A glutamate on one strand of this histidine kinase from Oscillospiraceae is the site's most distinctive residue, since both chains of the starting antibody Fv reach it. All structures and binding effects here are predicted by computer, not measured at the bench.

Target, possibly a single domain: MDTAIKDGDFQTNGSGLPVRISGAQELLQRVMFRLTVKKGSFFYDQQLGSRLYTLKGSYGNREALSETAMQMVREALKPMAEVTPLGVRAGMTGPDQLSLTVSLLADRKQMELEVLI

Starting Fv: VH: EVQLQESGPSLVKPSQTLSLTCSVTGDSIIFSSNSWIRKFPGNKLEYMGYIGSLGSTSYHPSLKSRISITRDTSKNQYYLQLNSVTTEDTATYYCARGRPEYWGQGTSVTVSS VL: DIVLTQSPATLSVTPGDSVSLSCRASQSVLKELHWYQQKSHESPRLLIKYATESSSGIPSRFSGSGSGTDFTLSINSVETEDFGMYFCQQSLFRPRTFGGGTKLEIK

Folding the sequences together gives this model.
Amino acid sequence: MDTAIKDGDFQTNGSGLPVRISGAQELLQRVMFRLTVKKGSFFYDQQLGSRLYTLKGSYGNREALSETAMQMVREALKPMAEVTPLGVRAGMTGPDQLSLTVSLLADRKQMELEVLI
Amino acid sequence: EVQLQESGPSLVKPSQTLSLTCSVTGDSIIFSSNSWIRKFPGNKLEYMGYIGSLGSTSYHPSLKSRISITRDTSKNQYYLQLNSVTTEDTATYYCARGRPEYWGQGTSVTVSS
Amino acid sequence: DIVLTQSPATLSVTPGDSVSLSCRASQSVLKELHWYQQKSHESPRLLIKYATESSSGIPSRFSGSGSGTDFTLSINSVETEDFGMYFCQQSLFRPRTFGGGTKLEIK
Repeated sequence: MDTAIKDGDFQTNGSGLPVRISGAQELLQRVMFRLTVKKGSFFYDQQLGSRLYTLKGSYGNREALSETAMQMVREALKPMAEVTPLGVRAGMTGPDQLSLTVSLLADRKQMELEVLI
Repeated sequence: EVQLQESGPSLVKPSQTLSLTCSVTGDSIIFSSNSWIRKFPGNKLEYMGYIGSLGSTSYHPSLKSRISITRDTSKNQYYLQLNSVTTEDTATYYCARGRPEYWGQGTSVTVSS
Repeated sequence: DIVLTQSPATLSVTPGDSVSLSCRASQSVLKELHWYQQKSHESPRLLIKYATESSSGIPSRFSGSGSGTDFTLSINSVETEDFGMYFCQQSLFRPRTFGGGTKLEIK
């Protein structure tokens, strides 16, 4: 079982219990990268990334927006077998900027990630 | 069971920096957004800002020039710094997590000479 | 900033009454509207999330309705432990904002 290691040290969550933080942070960074890179724009792997950028300006039909975003998240994260997307909630940070809260399950732990589009 | 606890001074002089700590147990701070919220005399609540799972921050525009929210993931703590305080910053300060679903007990801070 | 206007500011009732608390947003927040209860000397407690969804452990007498700009928290048959402050909060736009609160007090 891997532990939360940075330079070989254990990390805790303030309760005294070991937590696998370095692995989880790396996982979230990899997820963020796959969600924010435009699919087809990365030179070395044109299947890498997501279609989430196509949702910009679609905030008026929110129920369908969250379902469509969820499908795009599943597509983008399919190569990451260690991650299961659980849901997406759409939000706004301004008239032109979409905020997606993505819920994930990895290593039996629920996590949330905010993605700006 | 996630628990949050604020700590820091209860009295700060005007023009100084208010520094508070939130200690979180029961889950890692990297798994959700973590925020600071304050309640003024008269029961008015203000969402001051948050720090997200990857460390990005968002602040209330009226505070943006003097607020800083930081964290230490190895200690499972996050922090508020509010610079150049005035008596109008006297409030009960809460740390909170999520939308928020979880709140600390709150800590009363008075800004006075 | 999204302004949330709560009315009435104070609501005086007798236990057993059914009441409605209003929250009106300055522009549509869709269903990203949450309700909190704060009793004296306690931290806020989440009652209703996303306009209509009950939080875990919340008595069924609390319910939420509405979307867009107009939202209602309903308390069916108020109990003595329900007196205190009630706040709405929107999470669609940054900054997230709270309403000014409604004080529920005994008549």

Numbering runs sequentially along each chain. Antibody residues are marked heavy or light, and unmarked ones are the target's. The glutamate is E114, held by heavy Y50 and light R94. The heavy loops also cover the helix from A24 to M32, while the light loops face R62 and the strand from R89 to T93.

The first design is light L30→G, at a CDR-L1 leucine resting on R62. It scores level with the start and is not kept. Glycine makes no lasting contact, but light L92 now meets R62 and may compensate.

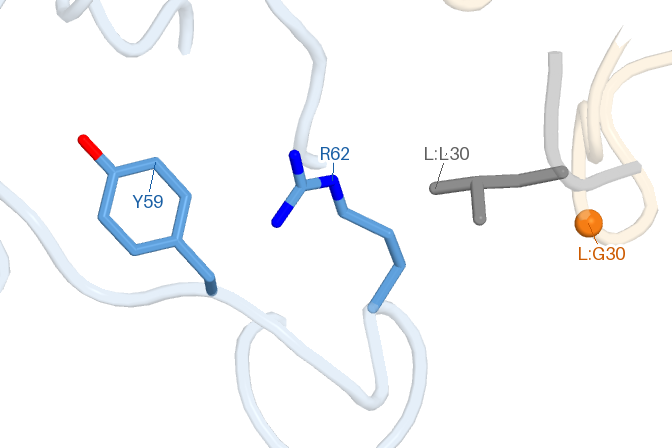
Light L30→G near target Y59 and R62, with the old side chain gray, the new one orange and target residues blue. Here and below, any dashes link polar atoms that lie close in one sampled model; the text goes by what most predictions agree on, which may be fewer bonds.

Next comes heavy Y50→F / light Y50→L / light F93→L. Heavy Y50 in CDR-H2 hydrogen-bonds to E114, light Y50 in CDR-L2 lies against R89, and light F93 in CDR-L3 against M92. This scores below the start. Without its hydroxyl, heavy F50 can only lean on E114. Light L93 still reaches M92, but light L50 just grazes R89, and heavy R99 ends up near that like charge. Any of these changes could contribute.

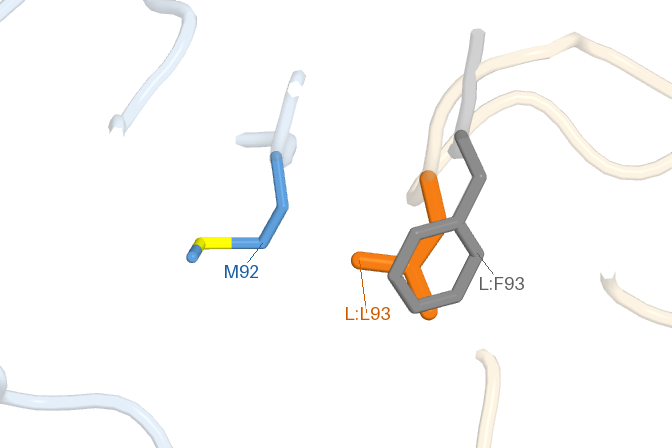
Light F93→L beside target M92.

Light E32→D shortens a CDR-L1 acid that lies on R62 and forms salt bridges with it and R89. The design scores about even, so the start stands. The aspartate only brushes R89, and light L92 loses G91, which suggests these contacts are worth little here.

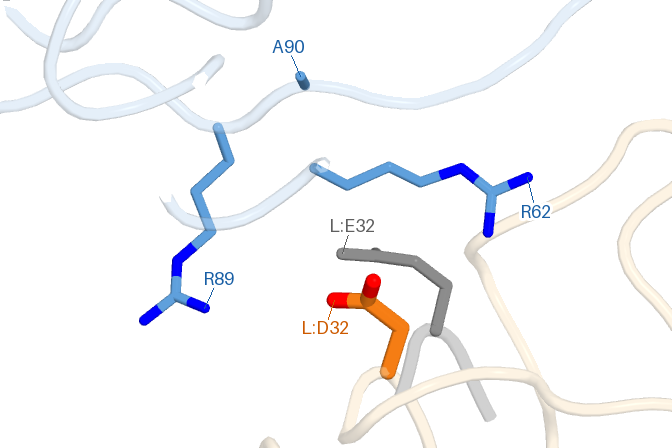
Light E32→D with target R62, R89 and A90.

Heavy F31→Y alters a CDR-H1 ring that sits against A24, K109 and M111 while its backbone bonds to that of E112. It scores much the same as the start and is set aside. Tyrosine keeps all these contacts, and its hydroxyl finds no evident partner.

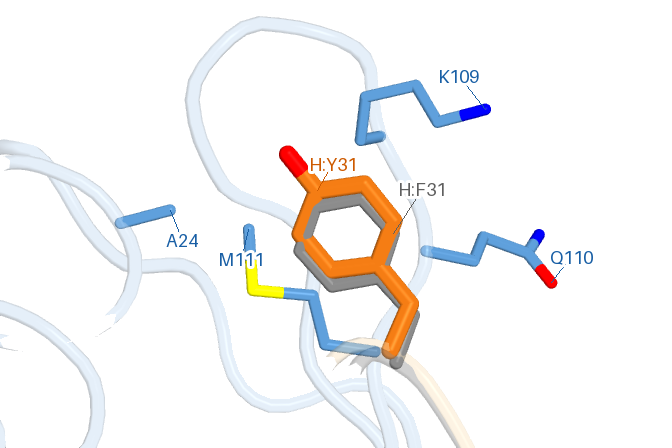
Heavy F31→Y among target A24, K109, Q110 and M111.

Then there is heavy L54→H / heavy R99→D / light R94→W. Heavy L54 in CDR-H2 nestles among L28, Q29, M32 and L113. Heavy R99 in CDR-H3 pairs with E112, and light R94 in CDR-L3 pairs with E114 and touches T93. The result scores far below the start, with no reliable binding mode. Putting a polar ring in a greasy patch and stripping positive charge from beside the glutamates are both plausible causes.

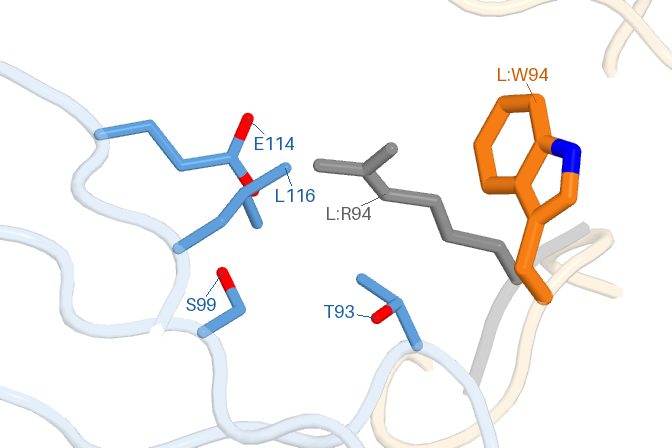
Light R94→W laid onto the earlier pose, with target T93, S99, E114 and L116.

Heavy S53→Y / light R94→E replaces a CDR-H2 serine bonded to the E112 backbone, along with the arginine paired with E114. This too scores far below the start, and the model cannot place the antibody with confidence. Tyrosine may be too bulky so near the strand, and the new acid would probably repel E114.

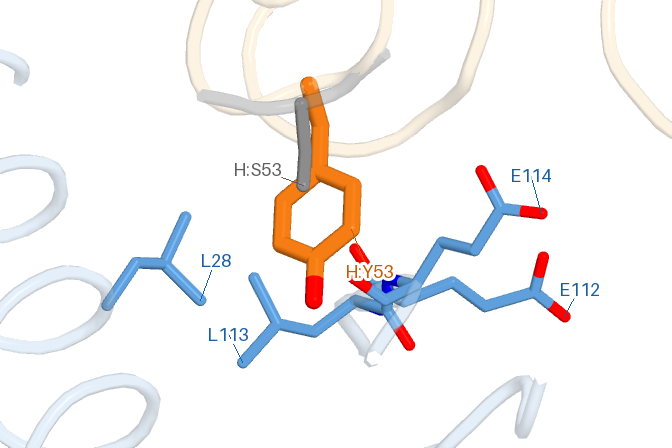
Heavy S53→Y laid onto the earlier pose, with target L28, E112, L113 and E114.

Heavy G52→K adds a side chain at a CDR-H2 position with no stable contact. It scores above the start and becomes the running best. The lysine lies along E114 and forms a salt bridge with it. As the only mutation it earns the credit, most likely for supplying both contact surface and a complementary charge.

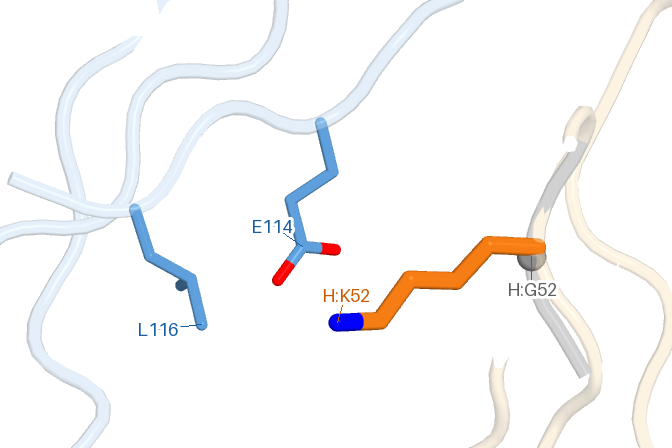
Heavy G52→K with target E114 and L116.

On that background comes heavy F31→Y / light E32→D / light L92→F. Heavy F31 has its original contacts, light E32 pairs with R89, and light L92 in CDR-L3 touches G91 and bonds backbone to backbone with M92. The design scores above the running best, and all three mutations carry forward. Heavy Y31 and light D32 preserve their predecessors' contacts, though light E53 loses a salt bridge to R89. Light F92 keeps the backbone bond and spreads over R62, A90, G91 and M92, where the tiny alanine and glycine should leave room for a ring. It is the likeliest contributor, since the other mutations were neutral earlier, but it is never tested alone.

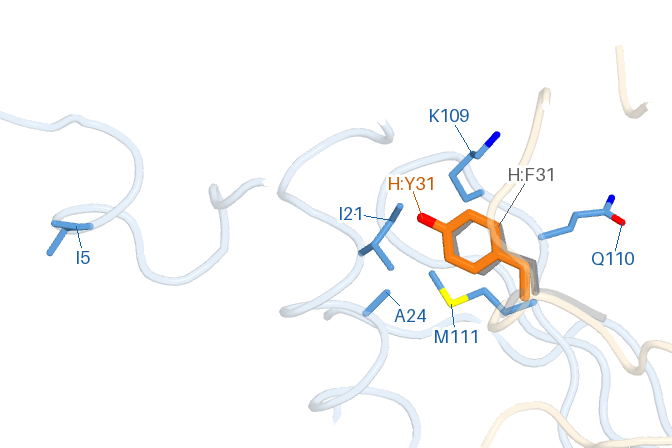
Heavy F31→Y with target I5, I21, A24, K109, Q110 and M111.

Heavy I30→T / heavy K52→L changes a CDR-H1 isoleucine touching I21, A24 and Q25, plus the lysine on E114. It scores below the running best. The pose moves, threonine retains only Q25, and heavy Y50 lets go of E114. Leucine still touches E114 but cannot form a salt bridge, which fits the idea that charge matters there.

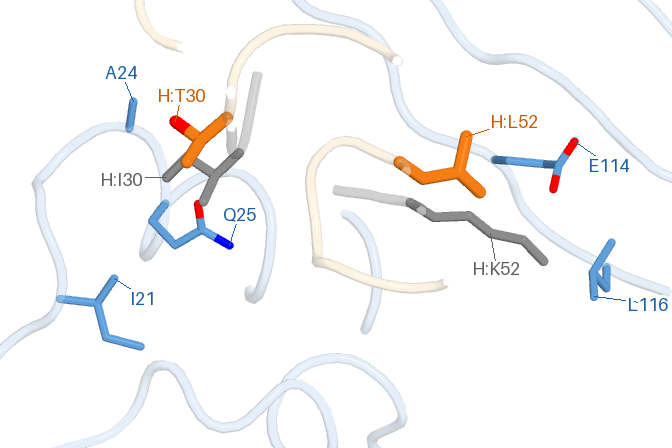
Heavy I30→T / heavy K52→L with target I21, A24, Q25, E114 and L116.

In heavy S53→Y / light L30→G / light F92→L, the outgoing residues are the serine bonded to E112, a leucine now against R62 and E63, and the ring spanning R62 and A90 to M92. This scores far below the running best and yields no trustworthy pose. Heavy Y53 is the main suspect, having appeared in an earlier collapse, though losing the ring may add to the cost.

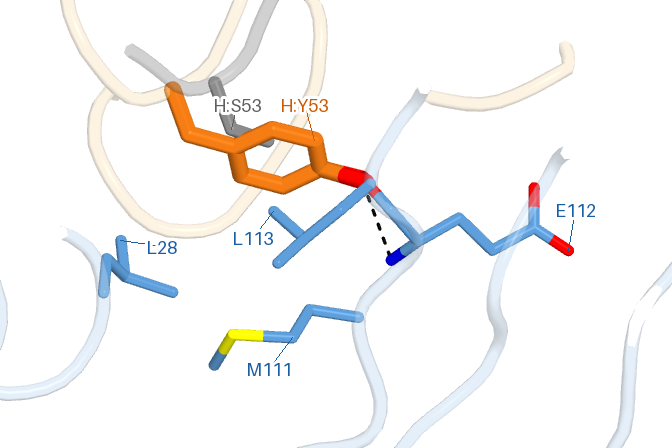
Heavy S53→Y with target L28, M111, E112 and L113.

Heavy S32→K / heavy S33→N / light D32→N swaps CDR-H1 serines that skim E112 and the acid paired with R89. It scores on a par with the running best and is not adopted. Heavy K32 rests on E112 without a salt bridge, heavy N33 grazes E114, and light N32 grazes A90. Light E53 takes over the pairing with R89, perhaps offsetting the lost charge.

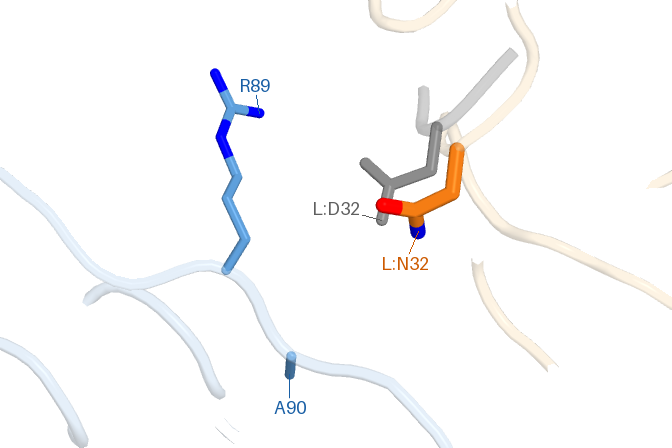
Light D32→N near target R89 and A90.

Next is heavy Y31→L / light S28→V / light F93→W. The tyrosine covers A24, K109 and M111, the CDR-L1 serine skims R62, and the phenylalanine touches R62 and M92. The design scores about even with the running best, which stays. Heavy L31 keeps M111 and the E112 backbone bond, light V28 has no lasting contact, and light W93 keeps M92. The contacts that disappear seem dispensable in this combination.

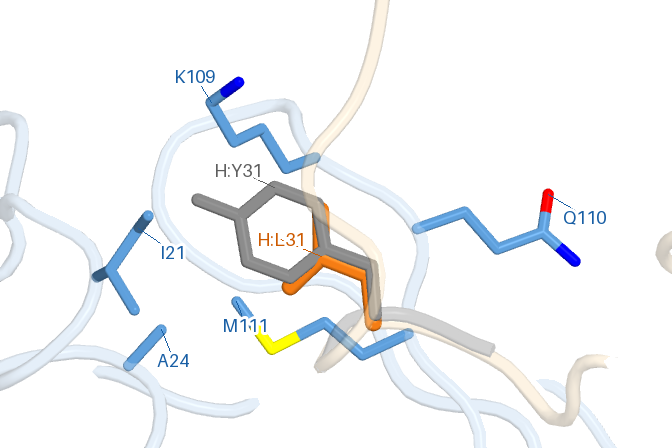
Heavy Y31→L with target I21, A24, K109, Q110 and M111.

Heavy S33→E puts an acid in place of a serine at the fringe of E112. It scores below the running best. The glutamate finds no stable partner, and although light E53 again pairs with R89, that is not enough. Repulsion from E112 is a reasonable explanation, given that neutral asparagine was tolerated here alongside other mutations.

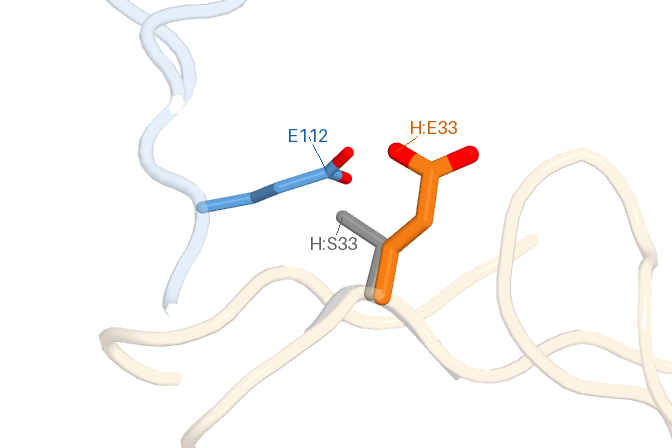
Heavy S33→E near target E112.

Heavy I30→Q / light K31→N replaces the isoleucine on I21, A24 and Q25 and a CDR-L1 lysine with no stable contact. It scores above the running best, and both mutations are kept. Heavy Q30 lies against Q25 and hydrogen-bonds to it, and the heavy S53 backbone and framework heavy R71 also gain bonds to Q25. Light N31 hydrogen-bonds to R89, which a lysine would tend to repel. Amides seem to suit both polar partners, but their shares cannot be separated.

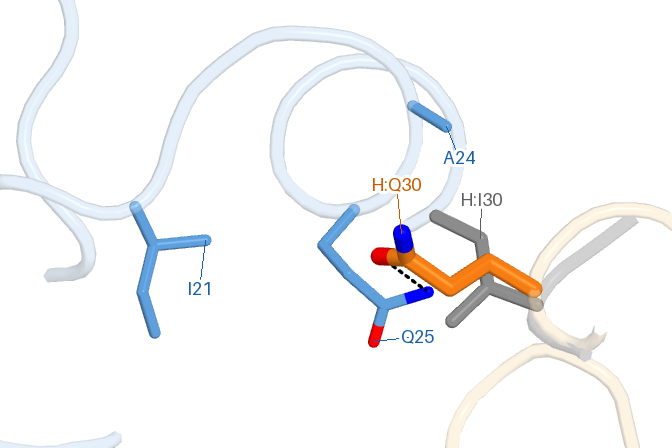
Heavy I30→Q with target I21, A24 and Q25.

Heavy S53→L / heavy L54→S exchanges the serine bonded to Q25 and E112 with the leucine among L28, Q29, M32 and L113. It scores far below the running best, with no dependable pose. The swap probably crowds the strand while leaving the hydrophobic patch unfilled.

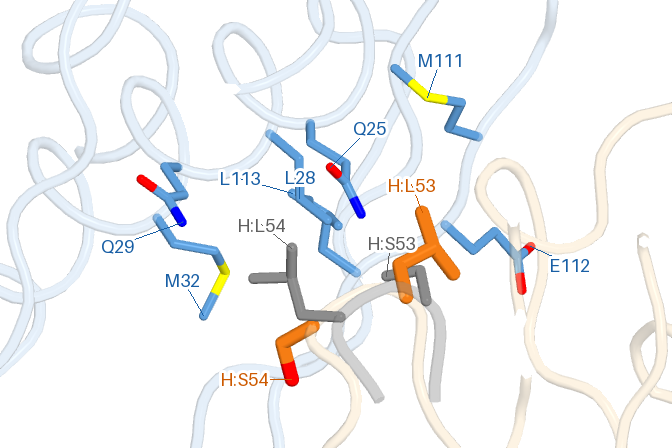
Heavy S53→L / heavy L54→S with target Q25, L28, Q29, M32, M111, E112 and L113.

Heavy Y31→L / heavy S53→A / light F92→L trims the ring on A24, K109 and M111, the same serine, and the ring over R62 and A90 to M92. This scores far below the running best. Backbone bonds survive at all three positions, but heavy L31 loses A24, light L92 packs only against R62, and heavy S32 leaves E112. Heavy A53 lacks the hydroxyl that bonded to the E112 backbone. Since heavy L31 was tolerated before, suspicion falls on the missing hydroxyl and the lost light-chain ring.

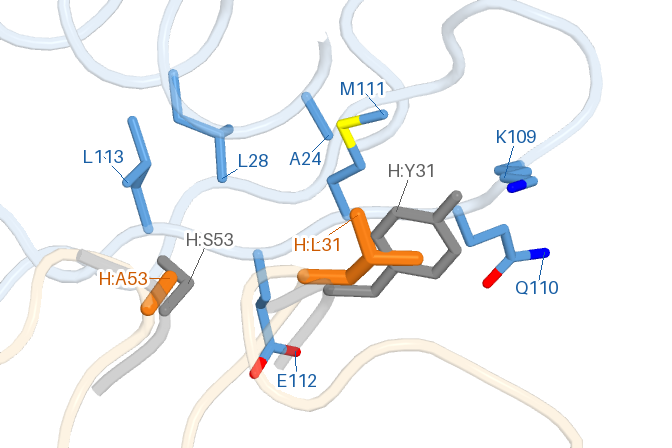
Heavy Y31→L / heavy S53→A with target A24, L28, K109, Q110, M111, E112 and L113.

The overall best carries heavy I30→Q / heavy F31→Y / heavy G52→K / light K31→N / light E32→D / light L92→F. It scores far above the start in predicted binding, and its modelled interface is confident.

Final Fv: VH: EVQLQESGPSLVKPSQTLSLTCSVTGDSIQYSSNSWIRKFPGNKLEYMGYIKSLGSTSYHPSLKSRISITRDTSKNQYYLQLNSVTTEDTATYYCARGRPEYWGQGTSVTVSS VL: DIVLTQSPATLSVTPGDSVSLSCRASQSVLNDLHWYQQKSHESPRLLIKYATESSSGIPSRFSGSGSGTDFTLSINSVETEDFGMYFCQQSFFRPRTFGGGTKLEIK

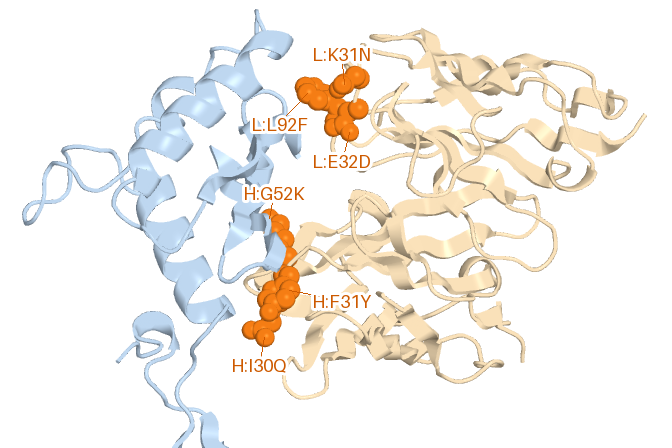
The final complex, with the target pale blue, the binder pale orange and side chains that differ from the start as orange spheres.

The predictions favor positive charge and hydrogen-bond donors around E114, most clearly lysine at heavy 52, supported by heavy Y50 and light R94. They favor a small hydroxyl at heavy 53 against the E112 backbone, leucine at heavy 54 in the patch around L28 and M32, and an aromatic ring at light 92 over A90 and G91. Amides at heavy 30 and light 31 suit Q25 and R89. Most of these preferences are inferred from combined mutations. Heavy 31 and light 30, 32 and 93 look more forgiving, and the backbone bonds to E112 and M92 persist through side-chain changes. The things to avoid are acids near E112 and E114, bulk or loss of the hydroxyl at heavy 53, and polar residues at heavy 54.